# Mutating a minibinder against a Burkholderiaceae polymer-forming cytoskeletal protein

Target, a polymer-forming cytoskeletal protein from Burkholderiaceae: METTMFNVQAKHPATPTNLVFNNIIGAGSFIQGDQIIKGHLLISGECIGNLKFDLATEDTAVVDLNGVMRGDITCKNAIVIGRVEGNLRVENRLEIYPSAIVNGDIDYGQIFIHADARVNGQLHCLLDDAESLQATPKSESVAKLKAV

Starting binder: SSFSFDLDNPRELARLLREDPELLKLFLKLLKKHNIEVPESVKDLFLYPGGDSEDDEEKLVRYIRKILNGFRVKSHSSSFKKFKRLAKRRRERQ

Structure prediction before any mutation:
Amino acid sequence: METTMFNVQAKHPATPTNLVFNNIIGAGSFIQGDQIIKGHLLISGECIGNLKFDLATEDTAVVDLNGVMRGDITCKNAIVIGRVEGNLRVENRLEIYPSAIVNGDIDYGQIFIHADARVNGQLHCLLDDAESLQATPKSESVAKLKAV
Amino acid sequence: SSFSFDLDNPRELARLLREDPELLKLFLKLLKKHNIEVPESVKDLFLYPGGDSEDDEEKLVRYIRKILNGFRVKSHSSSFKKFKRLAKRRRERQ
């Protein structure tokens, strides 16, 4: 009955170890250059350059406690425990842990920022852009707004 | 000045939200509108009566500062402006 994979809900510490990582940049590693990523990525070393995830899948970028990401990340989901120097575009869910330092602007679908996290930059909800595109209703639809 | 609150000041906003549960509900609705999930630990900081702890107040102020700084985009500014108007009207009635 040995399970080969943990599918444990949020009862474990909020750690990235409940994901199966396809890509691992280990502690002490150094990667430089722009990368196209498919699958979950764990960064425990230093990354310099822009990371562009395949947005057709629900993959998660994790910047681990000792991880340092310098550059921009575009992905579906992200968890920041370590350090990011650059902008984040996280189309679904971004979670920023208490130990995290993020210096750069953040575009997000949904965001969770722990109280002790250090985030320096603007926050922009991507759903607001979609709403803004459709926010010029015909004049008659304004009267219906108050029914909600 | 006699009833003037600077709701762009994170410390003043934090204090008001701790004092006024209905205003807190409106602020949490504002955050939910922008898909900002509030940590349970932050919600507890609003609700706990140990409000004279300097560490707890500073933690709440830091959280609110991050949120307010993030709301500098024009569309978010409109939502926050409406919240500020409601907040001022509530305080005048008290």
């Amino acid at each position: 009955m040995e399970t080969t994979m943990f599918n444990v809900q949020a009862k474990h510490p909020a750690t990235p170890t409940n994901l199966v990582f396809n890509n691992i940049i280990g502690a002490g590693s150094f990667i430089q250059g722009d990368q196209i990523i498919k699958g979950h990525l764990l960064i425990s070393g230093e990354c310099i350059g822009n990371l562009k995830f395949d947005l057709a899948t629900e993959d998660t970028a994790v910047v681990d406690l000792n991880g340092v990401m310098r550059g921009d990340i575009t992905c579906k989901n992200a968890i920041v425990i370590g350090r990011v120097e650059g902008n984040l575009r996280v189309e679904n869910r971004l979670e920023i842990y208490p130990s995290a330092i993020v210096n750069g602007d953040i575009d997000y679908g949904q965001i969770f920022i722990h109280a002790d996290a250090r985030v320096n930059g603007q926050l922009h909800c991507l759903l607001d852009d979609a709403e803004s595109l459709q926010a010029t209703p015909k004049s008659e639809s304004v009267a219906k707004l108050k029914a909600v | 000045s006699s009833f003037s609150f600077d709701l762009d000041n994170p410390r003043e906003l934090a204090r008001l939200l701790r004092e006024d549960p209905e205003l807190l509900k409106l602020f949490l609705k504002l955050l939910k509108k922008h898909n900002i999930e509030v940590p349970e630990s932050v919600k507890d900081l609003f609700l706990y009566p140990g409000g004279d702890s300097e560490d707890d107040e500073e933690k709440l102020v830091r959280y609110i500062r991050k949120i307010l700084n993030g709301f500098r985009v024009k569309s978010h500014s409109s939502s926050f402006k409406k919240f500020k108007r409601l907040a001022k009207r509530r305080r005048e009635r008290q």

Every structure and outcome here is a computed prediction, and none rests on a binding measurement.

## 1. What does V38E do in the binder's loop?

Predicted binding is sharply reduced, so the starting design remains the incumbent, the best so far. V38 only grazes target F112, and the mutant cannot be placed reliably. A charge may be poorly tolerated here, between residues that lie against the target.

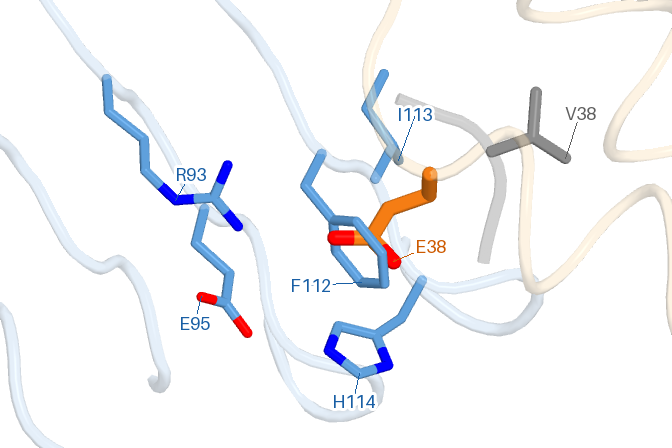
V38E laid onto the earlier pose near target R93, F112 and I113, with the old side chain gray, the new one orange and target residues blue. Here and below, any dashes link polar atoms that lie close in one sampled model; some don't hold up in repeat predictions, and the text doesn't count them.

## 2. How does N35L fare in the same loop?

The mutant is predicted to bind worse and is dropped. N35 hydrogen-bonds to the backbone of target G109, rests against G109, Q110 and C125, and pairs backbone to backbone with I111. The mutant's pose is uncertain, but leucine has no polar side-chain group, which probably costs the G109 bond.

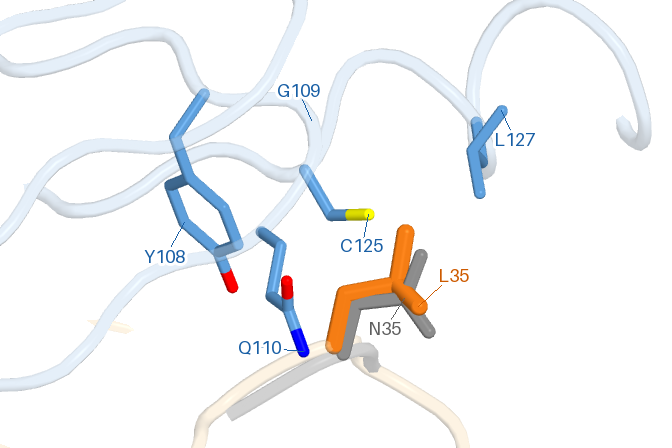
N35L overlaid on the earlier pose, with target G109, Q110 and C125.

## 3. What follows from I67A in helix 4?

The modelled interface deteriorates badly, and I67 stays. This residue has no lasting contact with the target and the mutant has no dependable pose, so contacts do not explain the loss. Isoleucine may support the binder's own fold.

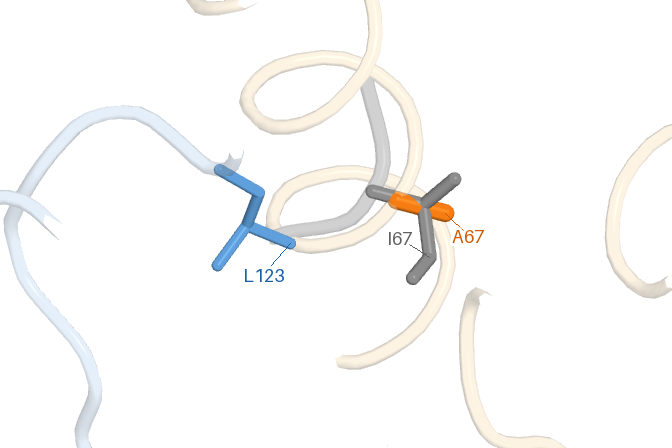
I67A overlaid on the earlier pose, beside target L123.

## 4. What happens with E37Y, P39L and G70L together?

Predicted binding is greatly reduced, and none is kept. In the incumbent's loop, E37 forms a salt bridge with target R93, pairs its backbone with I111 and lies against F112, as does P39. G70, in helix 4, brushes target Q122 and L123. The mutant's placement is unclear. Lost charge, a looser loop or crowding at position 70 could each contribute.

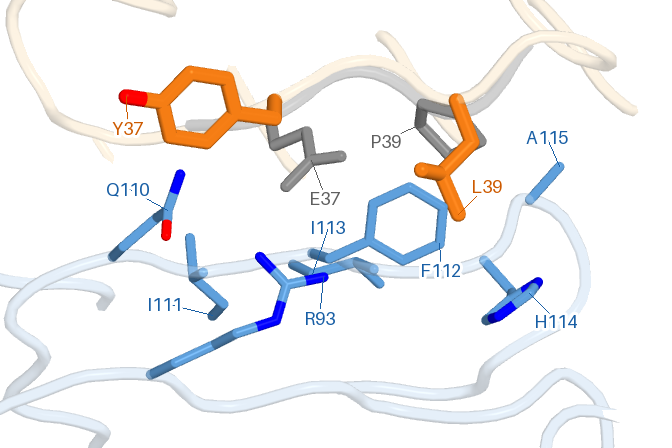
E37Y and P39L overlaid on the earlier pose, near target R93, I111 and F112.

## 5. How do I36M, E37Y and H76F combine?

This variant is predicted to bind far worse and is set aside. I36 nestles against target Y108 and I111, while H76, in a later loop, touches target H124 and hydrogen-bonds to D128. Phenylalanine cannot make that bond, and tyrosine at 37 cannot form the salt bridge. With three changes and no trustworthy pose, the cause remains open.

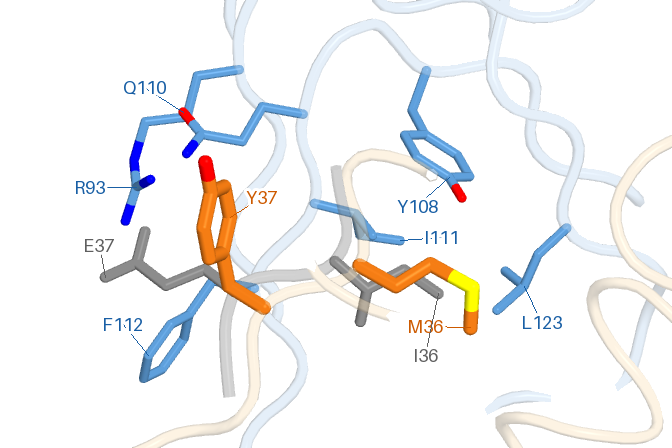
E37Y and I36M overlaid on the earlier pose, near target R93, Y108 and I111.

## 6. What comes of I36V, R62E and I67M?

The modelled interface deteriorates, so the incumbent stands. Valine shortens the side chain facing target Y108 and I111, and methionine reshapes position 67. In helix 4, R62 forms a salt bridge with target D116, which glutamate would be expected to repel. That is a plausible cause, but the pose is unresolved and this round isolates nothing.

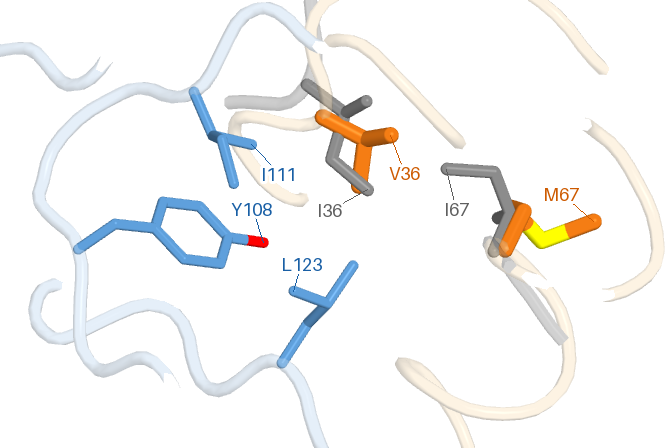
I36V and I67M overlaid on the earlier pose, with target Y108, I111 and L123.

## 7. What does H34F do in helix 2?

Predicted binding is strongly reduced, and the mutation is discarded. H34 hydrogen-bonds to target D128 and, through its own backbone, to target Y108. Phenylalanine keeps a ring but removes its nitrogens, and the model no longer settles on a pose. The aspartate probably needs a polar partner.

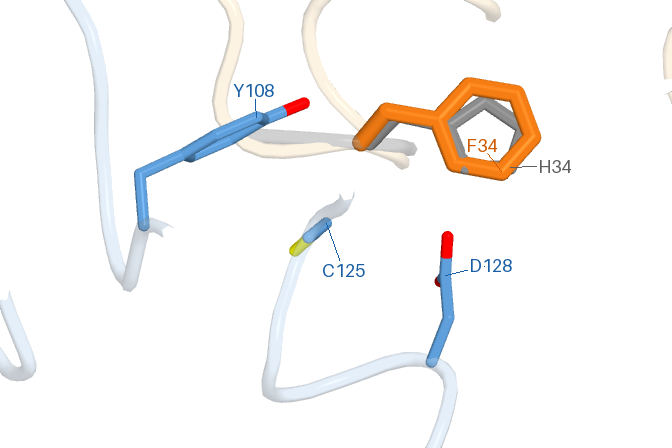
H34F overlaid on the earlier pose, with target Y108, C125 and D128.

## 8. How does helix 4 take Y63F, I67Y and G70F?

The trio is predicted to bind much worse and is not retained. Y63 lightly touches target I113 and A115, I67 has no steady partner, and G70 skims target Q122 and L123. New rings at 67 and 70 might crowd the helix away from the target, though no reliable pose shows this.

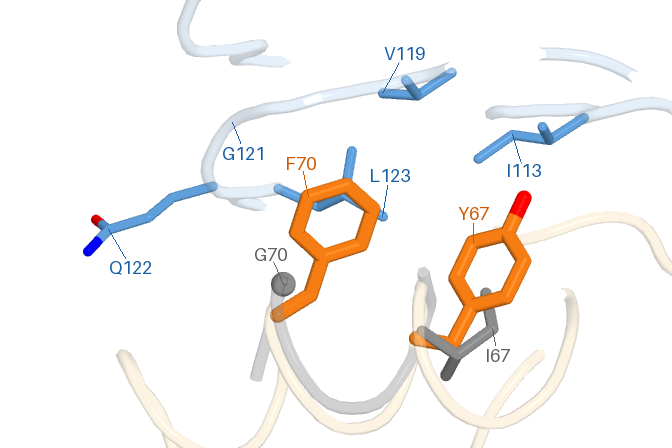
G70F and I67Y overlaid on the earlier pose, near target V119, Q122 and L123.

## 9. What is the effect of R72A, just past helix 4?

The modelled interface deteriorates severely, so R72 stays. This loop residue only just reaches target Q122, too little contact to explain the result, and the mutant's placement is uncertain. Its length or positive charge may matter indirectly.

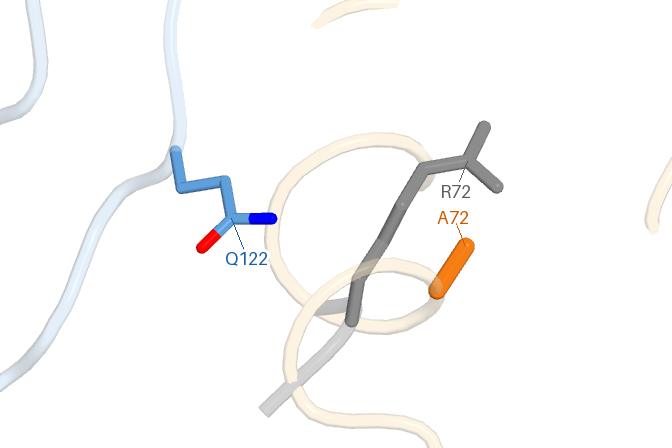
R72A overlaid on the earlier pose, beside target Q122.

## 10. What does E37A do on its own?

Predicted binding is reduced, and glutamate is kept. Alanine could still pair its backbone with target I111, but it has no charge for R93 and little surface for F112. Although the mutant's pose is doubtful, this single change suggests that the glutamate side chain matters, consistent with both rounds containing E37Y.

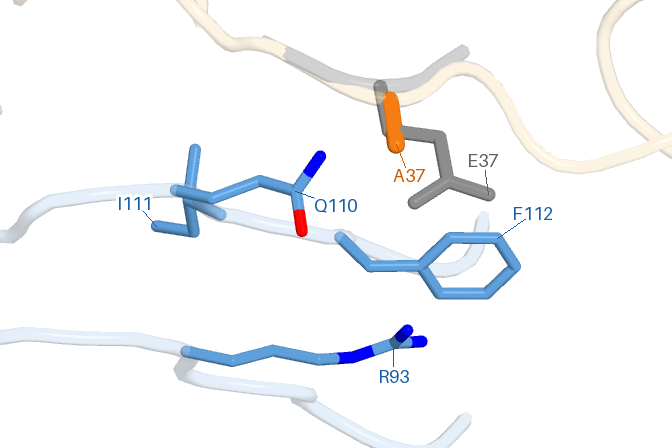
E37A with target R93, Q110, I111 and F112.

## 11. What results from K59Q, Y63F and R72K?

Predicted binding is essentially unchanged, and the incumbent stays. In helix 4, Q59 rests against target A115 as K59 did, F63 now lies firmly against A115, and the unmutated K66 gains contact with target A117. K72 has no steady partner. Since lysine is tolerated in this combination while alanine alone was not, position 72 may need a long or positive side chain.

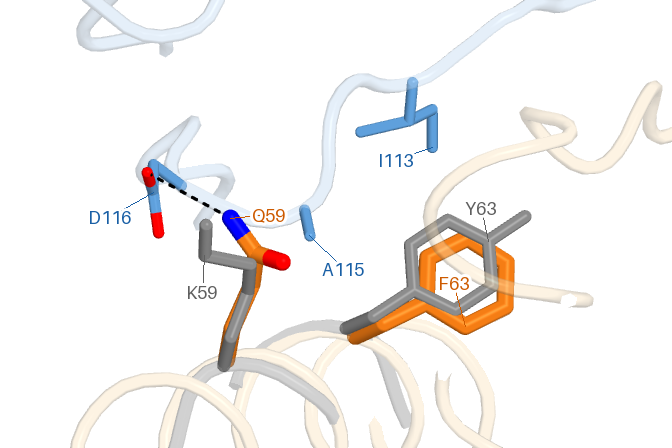
K59Q and Y63F near target I113, A115 and D116, with the old binder laid onto the new pose.

## 12. How does H34Q fare in helix 2?

The modelled interface improves, and this mutant becomes the incumbent. Q34 retains the hydrogen bonds to target Y108 and D128, while binder V42 loses contact with target A115. These contacts do not explain the gain. Glutamine may offer a better-placed hydrogen-bond donor, something phenylalanine could not supply at all.

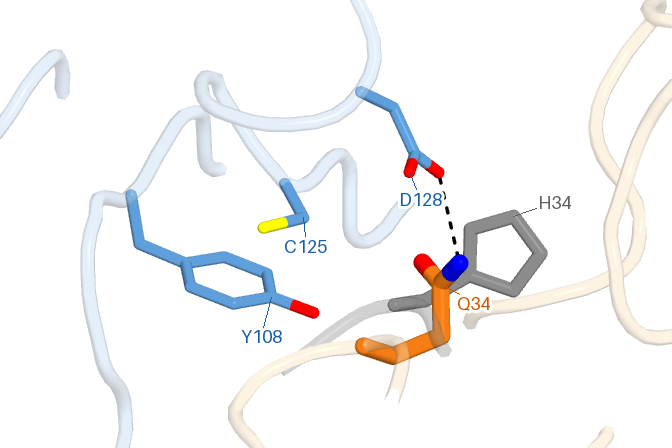
H34Q with target Y108, C125 and D128.

## 13. What does K66I do in helix 4?

The mutant is predicted to bind better and takes over, carrying Q34 with it. K66 lay against target I113 and hydrogen-bonded to the backbone of A115. I66 gives up that bond but touches both I113 and V119, and binder Y63 also settles against I113. A branched, nonpolar side chain seems to suit this hydrophobic patch better than lysine.

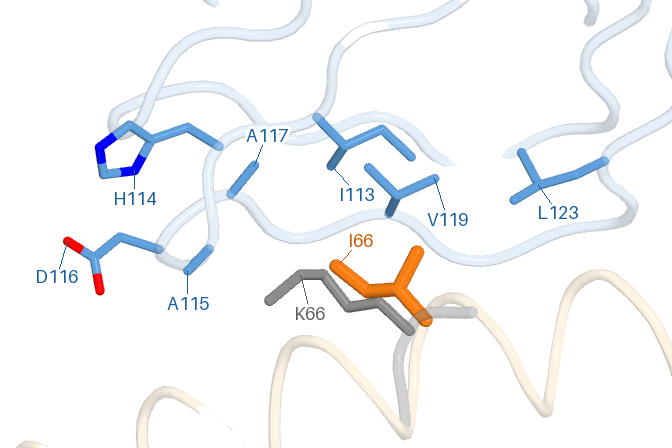
K66I with target I113, A115 and V119.

## 14. What happens with V42L, Y63R and H76F?

Predicted binding is heavily reduced, and all three are dropped. In the incumbent, V42 of helix 3 again touches target A115, and Y63 meets target I113. H76 lies against target L123 and H124 and hydrogen-bonds to the backbone from L123 to C125. The mutant has no clear pose. Charge beside I113, lost histidine bonds or extra bulk at 42 could each be responsible.

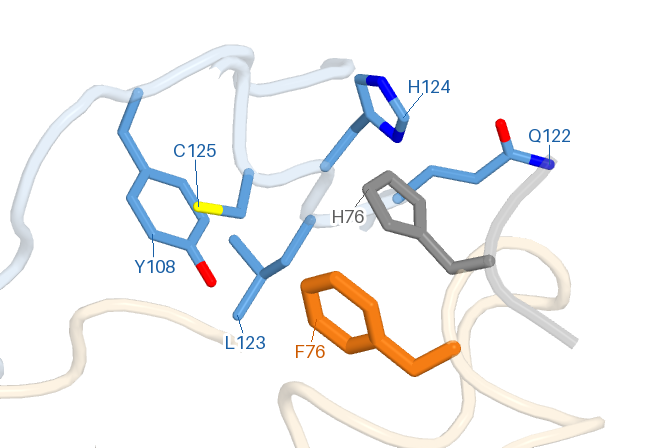
H76F with target L123, H124 and C125.

## 15. How do D56T, R62N and F80N act together?

Predicted binding is improved, and the variant becomes the incumbent. Position 62 trades its salt bridge with target D116 for hydrogen bonds to the backbone of A115 and A117, a role well suited to asparagine's short amide. The pose shifts: binder K59 takes over the D116 salt bridge, and binder F71 meets target L123. Positions 56 (helix 4) and 80 (helix 5) have no steady target contact before or after, but could act through the fold, so no single mutation earns the credit.

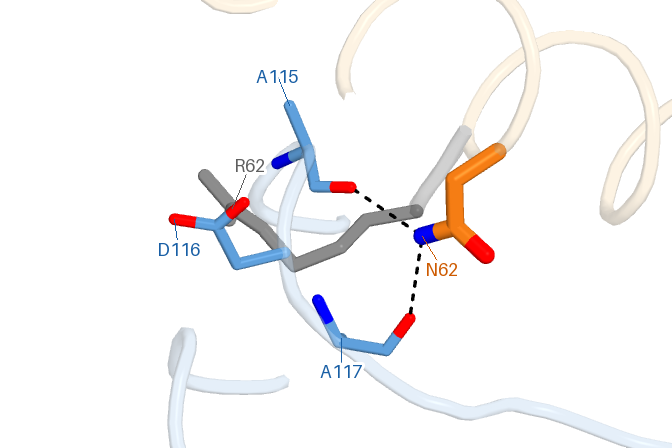
R62N with target A115, D116 and A117, with the old binder laid onto the new pose.

## What does this target want from a binder?

The best design carries H34Q, D56T, R62N, K66I and F80N. It has a confidently modelled interface and is predicted to bind far better than the start.

Final binder: SSFSFDLDNPRELARLLREDPELLKLFLKLLKKQNIEVPESVKDLFLYPGGDSEDTEEKLVNYIRIILNGFRVKSHSSSNKKFKRLAKRRRERQ

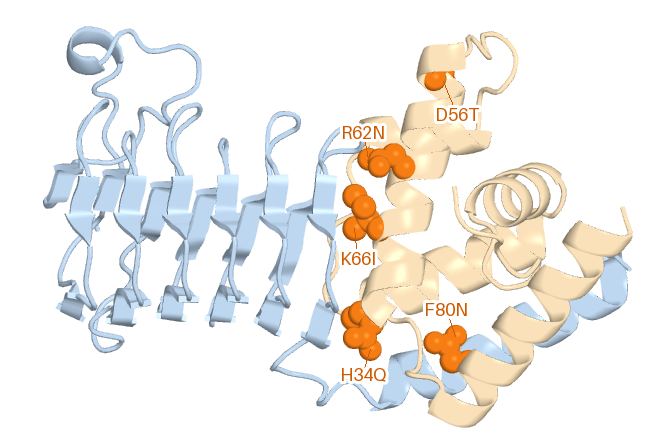
The whole final complex, with the target pale blue, the binder pale orange and side chains that differ from the start as orange spheres.

The predictions favor a binder loop running along the target strand around I111, with N35 and E37 pairing their backbones to it. They favor glutamine at 34 for target D128, asparagine at 35 for the G109 backbone, and glutamate at 37 for R93. Binder I36, P39 and V42 add nonpolar contact with target I111, F112 and A115, respectively.

Along helix 4, the favored design covers target I113, V119 and L123 with hydrophobic surface from Y63, I66 and F71. G70 makes a backbone hydrogen bond with target L123. For the target's A115–A117 loop, N62 supplies hydrogen bonds and K59 a positive charge, although that arrangement arose only in a combined change.

The predictions argue against phenylalanine at 34, leucine at 35, losing the glutamate at 37, adding one at 38, and trimming I67 or R72 to alanine. Bulk at 70, glutamate at 62, arginine at 63 and phenylalanine at 76 also look unfavorable, with less certainty because each was tried only alongside other mutations.